User: The target is the ATP synthase epsilon chain from Dolosicoccus paucivorans: MEQKKSKYIHVQIFSPQGLIYDDFAYSCHVESVIGGMTLLPNHAPILIALAIDAVKVTRKDHRDQDKVDFIAVNGGVLEMRHNRIEIVSNSAINAKDIDEAKVAVEKQRAQEQLEDAKATNDKVAFKRAQISLERAINMLNVSNKR

The starting binder is a 71-residue minibinder: MEKLTDEEARLAIKIAKLLAQAKSEEERKELAKILIEGGGEWVIKALKKIAEEGPGEDREIAIKALKILEQ

In silico complex, binder last:
């Protein structure tokens, strides 16, 4: 009764700017809209709606040492099948590529836009500002995890 | 000047395929909400261009996805 199982998941994260992440992993942890979950090799096919949060990829480097990668995913969809995880997002960035100073400015701008939207009772601008603020906070949190 | 990079075209088709894989109308609407309404207007533009100018198989995928998104 030998089980034929892969030890690895191929994880790819796609955005309009290109391929953000491409590596092989022992596990991939995500925050779905209904809670956190960790995907392991040989998981059944699944489709997951992702929250604005981090994707955590655990892997081994060539010297068999544990390595963890964090990717900020500002909303997206994960599909897993046949030991492949493909994440599609309109906005994703590897933690190591995040410019914290730039994101801090974006966060401040989003806060100001939120206040302006409240003052003018502009519901559309308010929702946009909320999303922008949430994305900026996510990127700052993720950049601190590297 | 609309340029459709290879990466954008591939991603737009991948999104179109995800929409087609949805098991229910409710799941499809949730996926569209996440992928299109959250800054994904470029996806609609890309799919329209693929439907007009793309290879036959991608063209059909794009047309089906556009019909889904127009609901």
């Amino acid at each position: 009764m030998e089980q034929k199982k892969s030890k690895y998941i191929h994880v790819q994260i796609f955005s309009p700017q290109g391929l953000i992440y491409d590596d092989f992993a022992y596990s991939c942890h995500v925050e779905s809209v209904i809670g956190g979950m960790t995907l392991l090799p040989n998981h059944a096919p699944i489709l997951i709606a992702l929250a604005i949060d981090a994707v955590k990829v655990t892997r081994k480097d060539h010297r068999d040492q544990d390595k963890v990668d964090f990717i900020a995913v500002n909303g997206g969809v994960l599909e897993m099948r046949h030991n492949r995880i493909e994440i599609v997002s309109n906005s994703a960035i590897n933690a190591k590529d995040i410019d914290e100073a730039k994101v801090a400015v974006e966060k401040q701008r989003a806060q100001e836009q939120l206040e302006d939207a409240k003052a003018t009772n502009d519901k559309v601008a308010f929702k946009r500002a909320q999303i922008s603020l949430e994305r900026a906070i996510n990127m700052l949190n993720v950049s601190n995890k590297r | 000047m609309e340029k459709l990079t290879d990466e954008e075209a591939r991603l737009a088709i991948k999104i179109a395929k995800l929409l087609a894989q949805a098991k229910s109308e409710e799941e499809r609407k949730e996926l569209a909400k996440i992928l299109i309404e959250g800054g994904g207007e470029w996806v609609i533009k890309a799919l329209k261009k693929i439907a007009e100018e793309g290879p036959g198989e991608d063209r059909e995928i794009a047309i089906k996805a556009l019909k889904i998104l127009e609901q």

Where do they meet?

Expert: The site is mostly target strands, including F14, L47, V77 and V88, with loops and the helix carrying K127 and I131 alongside. The binder's first helix lays L11, K14, I15 and L18 around target V88. Its second sets L31, I34 and L35 against target L47, A49, G76 and V77, and its third brings W42 to target P16. All structures and binding outcomes here are computed, not measured.

User: What does G40F/W42K do? Binder G40 grazes target N90, while W42 rests on target P16 and hydrogen-bonds to N90.

Expert: Computed binding goes down, and the candidate cannot be placed reliably. Lysine may be a poor replacement for a ring against proline, or phenylalanine may not fit where glycine sat. The two effects cannot be separated.

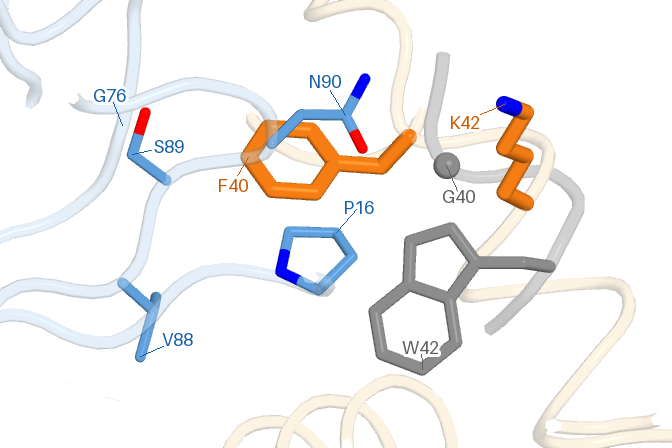
G40F/W42K near target P16, V88 and N90, with old side chains gray, new ones orange and target residues blue. Dashes in these pictures mark polar contacts in a single prediction; the text counts only contacts that most of the models share.

User: And L31M, in the second helix? The leucine sits against target L47 and V77.

Expert: Predicted binding is improved, making this the current lead. Methionine touches the same residues, so no new partner explains the gain. Its flexible, unbranched chain may simply fit this hydrophobic patch better.

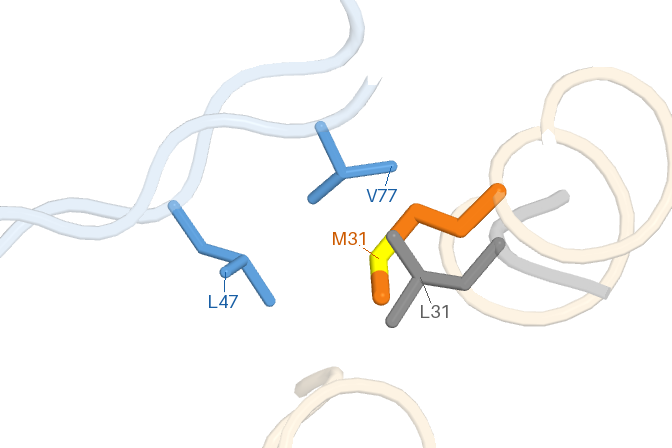
L31M beside target L47 and V77.

User: What about I15L, where the first-helix isoleucine meets target V88?

Expert: This is expected to reduce affinity, so I15 stays. Leucine still meets V88, leaving the cause unclear, though moving the side chain's branch point could alter the fit.

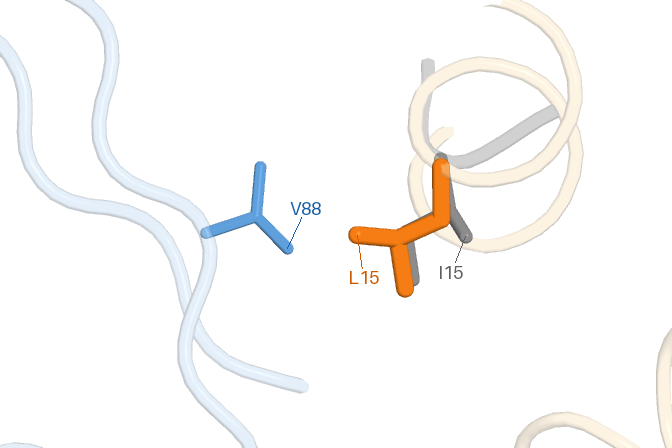
I15L beside target V88.

User: Binder L35 contacts target V77, and its backbone hydrogen-bonds to N90. How does L35Y fare?

Expert: Computed binding goes down sharply, and no dependable binding arrangement emerges. There is probably too little room against the target strand for a large, rigid ring with a polar tip.

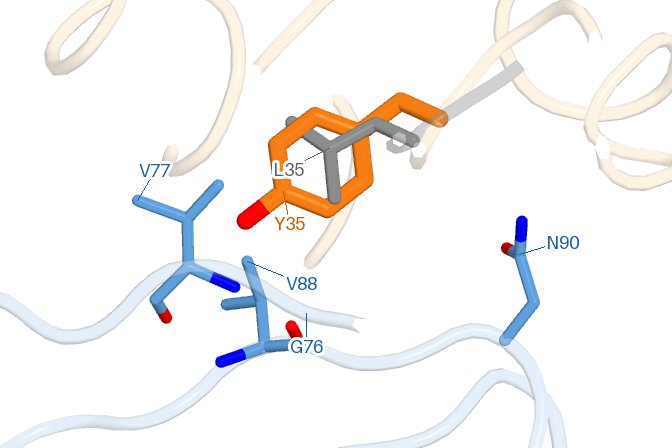
L35Y laid onto the earlier design's pose, near target G76, V77, V88 and N90.

User: Binder E30 only brushes target V33. What happens with E30R?

Expert: Predicted binding is essentially unchanged, and the current lead stands. Arginine lightly touches target V33 and A49. Neither is charged, which may be why reversing the charge matters so little.

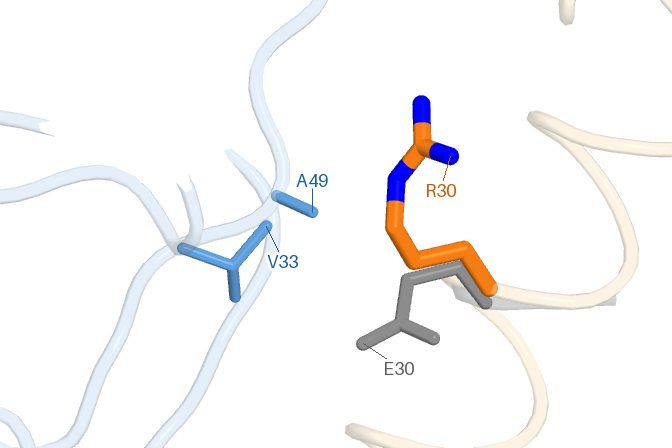
E30R near target V33 and A49.

User: How about E7S/E30M/G38N? Binder E7 skims target P16 and G18, and E30 skims V33. In the loop after the second helix, G38 hydrogen-bonds through its backbone to target R135.

Expert: Computed binding goes up, and all three substitutions enter the current lead. N38 retains the backbone bond and adds contact with target I131, while binder L35 gains target G76. S7 still skims P16 and G18, and M30 grazes A49. Reaching the target helix may help, but no single substitution can take the credit.

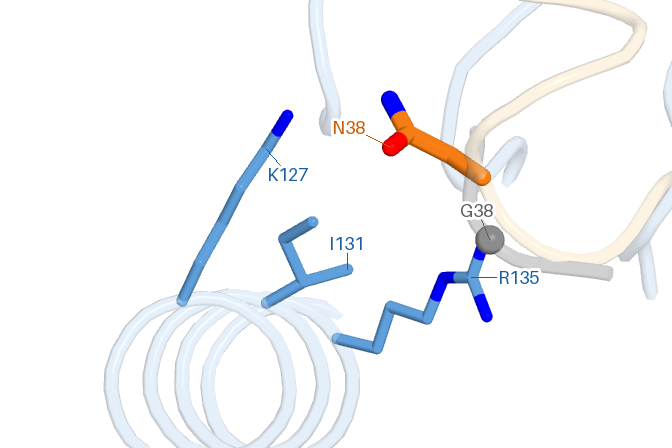
G38N near target K127, I131 and R135.

User: What of L11Y/E27N? Binder L11 lies on target S15, P16 and V88, and E27 has a glancing contact with target L47.

Expert: The pair is expected to enhance affinity and is carried forward. Y11 keeps leucine's partners, adds target F14, S89 and N90, and hydrogen-bonds to the S89 and N90 backbones and the N90 side chain. N27 settles against L47, although binder L18 loses target V77 and E79. Tyrosine plausibly suits a hydrophobic surface with a polar rim, but its share is not isolated.

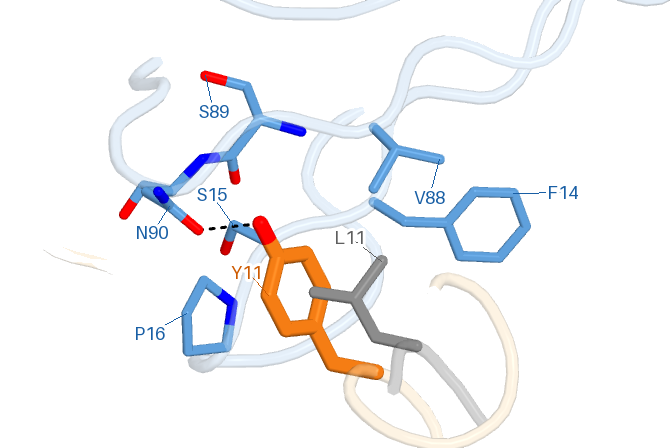
L11Y among target F14, S15, P16, V88, S89 and N90.

User: In the current lead, binder N38 now only grazes target N90 and R135. What does N38Y give?

Expert: Predicted binding is reduced, so asparagine remains. The ring reaches target I52, N74, G75 and I131, and binder E37 gains a salt bridge to target K127, but binder L35 loses V88. The added bulk may shift the binder, trading central packing for contacts at the edge.

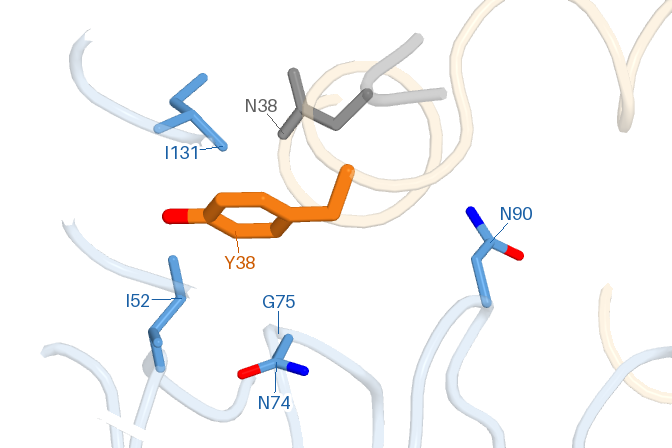
N38Y near target I52, N74, G75, N90 and I131.

User: And M31A/I34V/P55S? Binder M31 covers target L47 and V77, binder I34 covers A49, G76 and V77, and the loop residue P55 has no lasting target contact.

Expert: Computed binding goes down, and the set is dropped. A31 hardly reaches L47 and V77, V34 keeps isoleucine's partners, and S55 still has no steady contact. Binder L18 and L35 both lose target V88, and L35 loses its backbone bond to N90. Alanine may leave the hydrophobic patch underfilled, though this candidate alone cannot assign the cause.

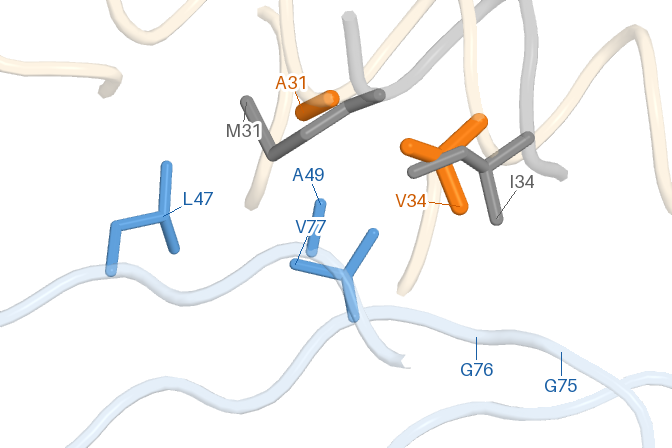
M31A/I34V near target L47, A49, G75, G76 and V77.

User: What about I34V alone, starting from the same contacts with target A49, G76 and V77?

Expert: Here predicted binding is improved, and V34 joins the current lead. It keeps A49 and G76 and trades V77 for G75. Binder S7 gains hydrogen bonds to the target's Q17 and G18 backbones, and binder E8 forms a backbone-to-backbone bond with P16, although binder N27 and M30 stop packing against L47.

Glycines leave the target backbone exposed, so a shorter side chain may let the binder settle closer. This also points to M31A, P55S or their combination with valine as the previous candidate's problem.

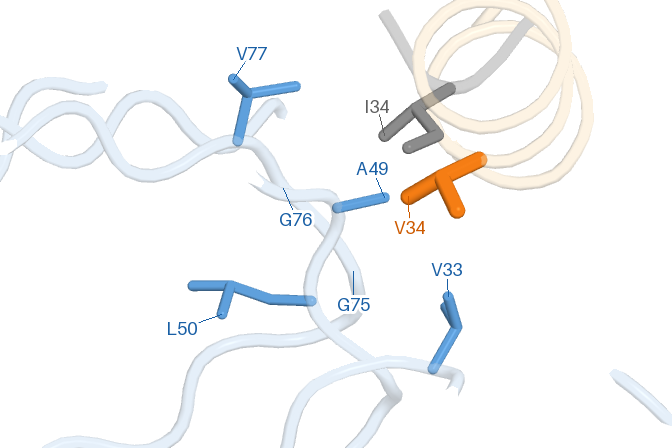
I34V near target V33, A49, L50, G75, G76 and V77.

User: Binder Q21, in the first helix, lightly touches target L47 and E79. How does Q21E do?

Expert: It is expected to reduce affinity, so glutamine is kept. E21 puts a negative charge close to target E79, and repulsion is the likely cost. Binder V34 also loses target A49, and S7 loses its bond to Q17.

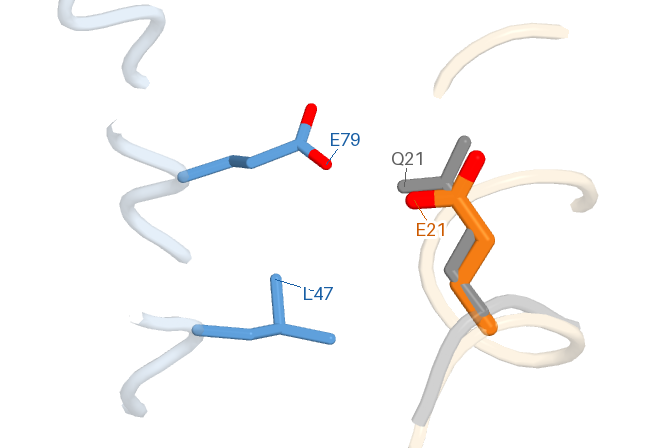
Q21E beside target L47 and E79.

User: What comes of I15T/L18F/E37D? Binder I15 contacts target V88, L18 contacts E79 and V88, and E37 lies against I131.

Expert: Computed binding goes up, giving a new current lead. F18 spans target L47, V77, E79, E86 and V88, while T15 only brushes V88. D37 keeps I131 and forms a salt bridge with target K127. Binder S7 loses its bonds to Q17 and G18. Broader coverage by the ring and the new charge pair could both contribute, but neither is tested alone.

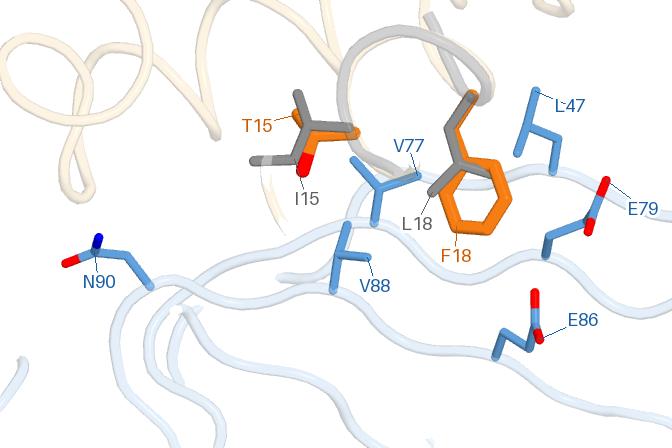
I15T/L18F near target L47, V77, E79, E86, V88 and N90.

User: Binder S7 now hydrogen-bonds to the backbone of target P16. What does S7Y change?

Expert: Predicted binding stays about level, and serine is retained. Y7 lies against target F14, P16 and G18 and bonds to the S15 and G18 backbones. However, binder E8 loses its hold on P16, and binder R10 loses F14. The gains and losses may roughly cancel.

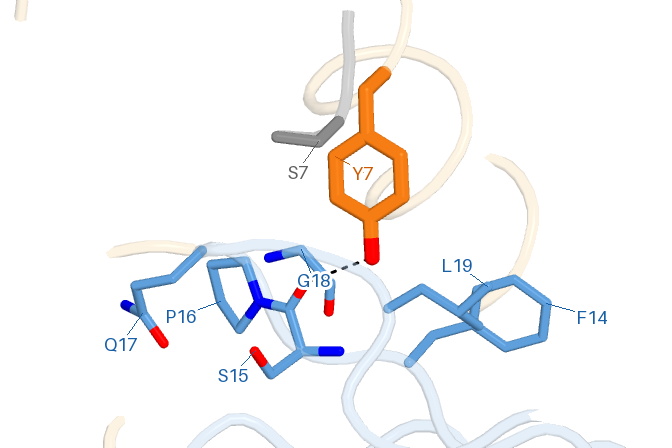
S7Y near target F14, S15, P16, Q17, G18 and L19.

User: And K33E? That second-helix lysine sits near a like charge, target K127.

Expert: Computed binding hardly moves, so K33 stays. The like-charge pairing disappears, but glutamate finds no steady partner. Flexible lysines at an exposed edge can probably avoid each other at little cost.

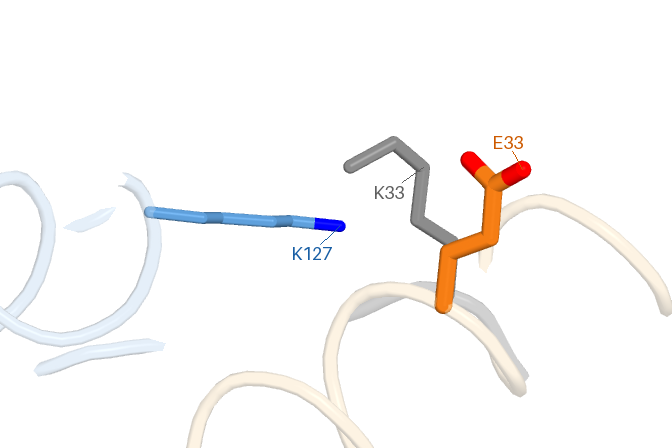
K33E near target K127.

User: What about K14L/T15R/Q21Y? Binder K14 lies across target F14 and V88 and forms a salt bridge with E86. T15 grazes V88, and Q21 grazes L47 and E79.

Expert: Predicted binding is greatly reduced, and the binder's placement becomes uncertain. Leucine cannot make the salt bridge, and arginine could crowd the hydrophobic V88 with a bulky charge. Either might matter, as might Y21.

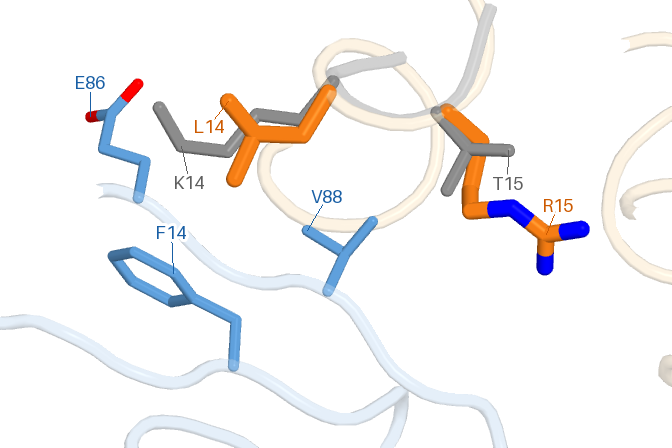
K14L/T15R near target F14, E86 and V88.

User: And E8S/K14D/Q21M? Binder E8 rests on target P16 and bonds to it backbone to backbone, while K14 and Q21 have the contacts just described.

Expert: The combination is expected to reduce affinity severely, again with no trustworthy placement. Aspartate would face target E86 with a like charge and lacks lysine's long hydrocarbon stem for F14 and V88. Both candidates that replace K14 suggest it matters, but both also change Q21 and another residue.

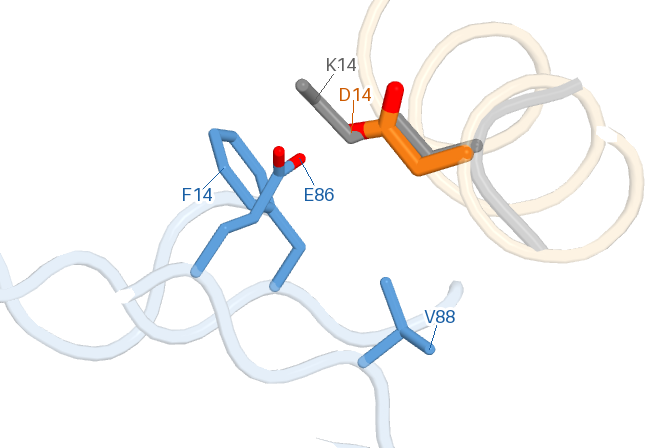
K14D near target F14, E86 and V88.

User: Binder M31 now touches target L47, A49 and V77. What is the effect of M31R?

Expert: Computed binding goes down steeply. Arginine keeps L47 and forms a salt bridge with target E79, but gives up A49 and V77. Binder N27 loses its bond to the L47 backbone, V34 loses G75, and D37 loses I131. The salt bridge apparently cannot repay the lost hydrophobic packing, so methionine stays.

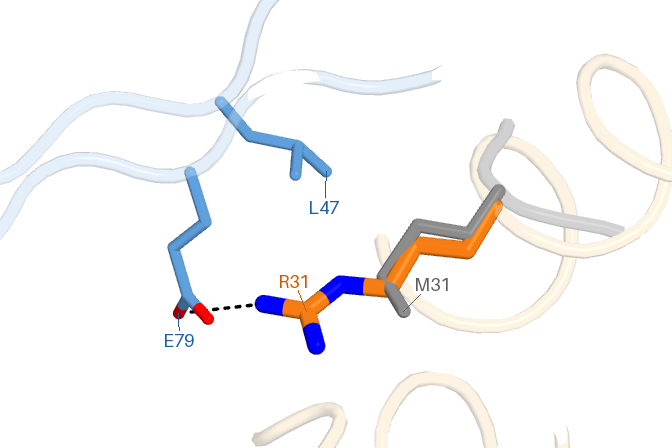
M31R near target L47 and E79, with the old binder laid onto the new pose.

User: Which design comes out best overall?

Expert: It is the one completed by I15T/L18F/E37D: MEKLTDSEARYAIKTAKFLAQAKSEENRKMMAKVLIDNGGEWVIKALKKIAEEGPGEDREIAIKALKILEQ

It carries E7S/L11Y/I15T/L18F/E27N/E30M/L31M/I34V/E37D/G38N. Its predicted binding is far better than the starting binder's, and its interface is modelled with confidence.

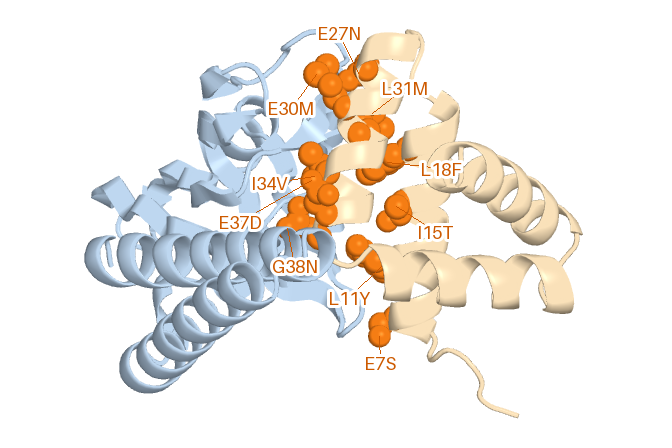
The whole final complex, with the target pale blue, the binder pale orange and side chains that differ from the start as orange spheres.

User: So what does this target want from a binder?

Expert: The predictions favor close hydrophobic coverage of target L47, A49, V77 and V88. That means flexible methionine at binder position 31, leucine at 35, and a small valine at 34 against target G75 and G76. The best design also has tyrosine at 11, reaching from target P16 to N90, and phenylalanine at 18 across the strands, though each arrives with other substitutions.

Around that core, they favor keeping binder K14 opposite target E86, D37 opposite K127 and W42 on P16, with support that likewise comes from combined changes. Binder positions 7, 30 and 33 tolerate the alternatives tried.

They disfavor tyrosine at binder positions 35 and 38, arginine and probably alanine at 31, leucine for isoleucine at 15, and a negative charge at 21 beside target E79. An added contact or salt bridge appears to be of little use when it displaces the packing already there.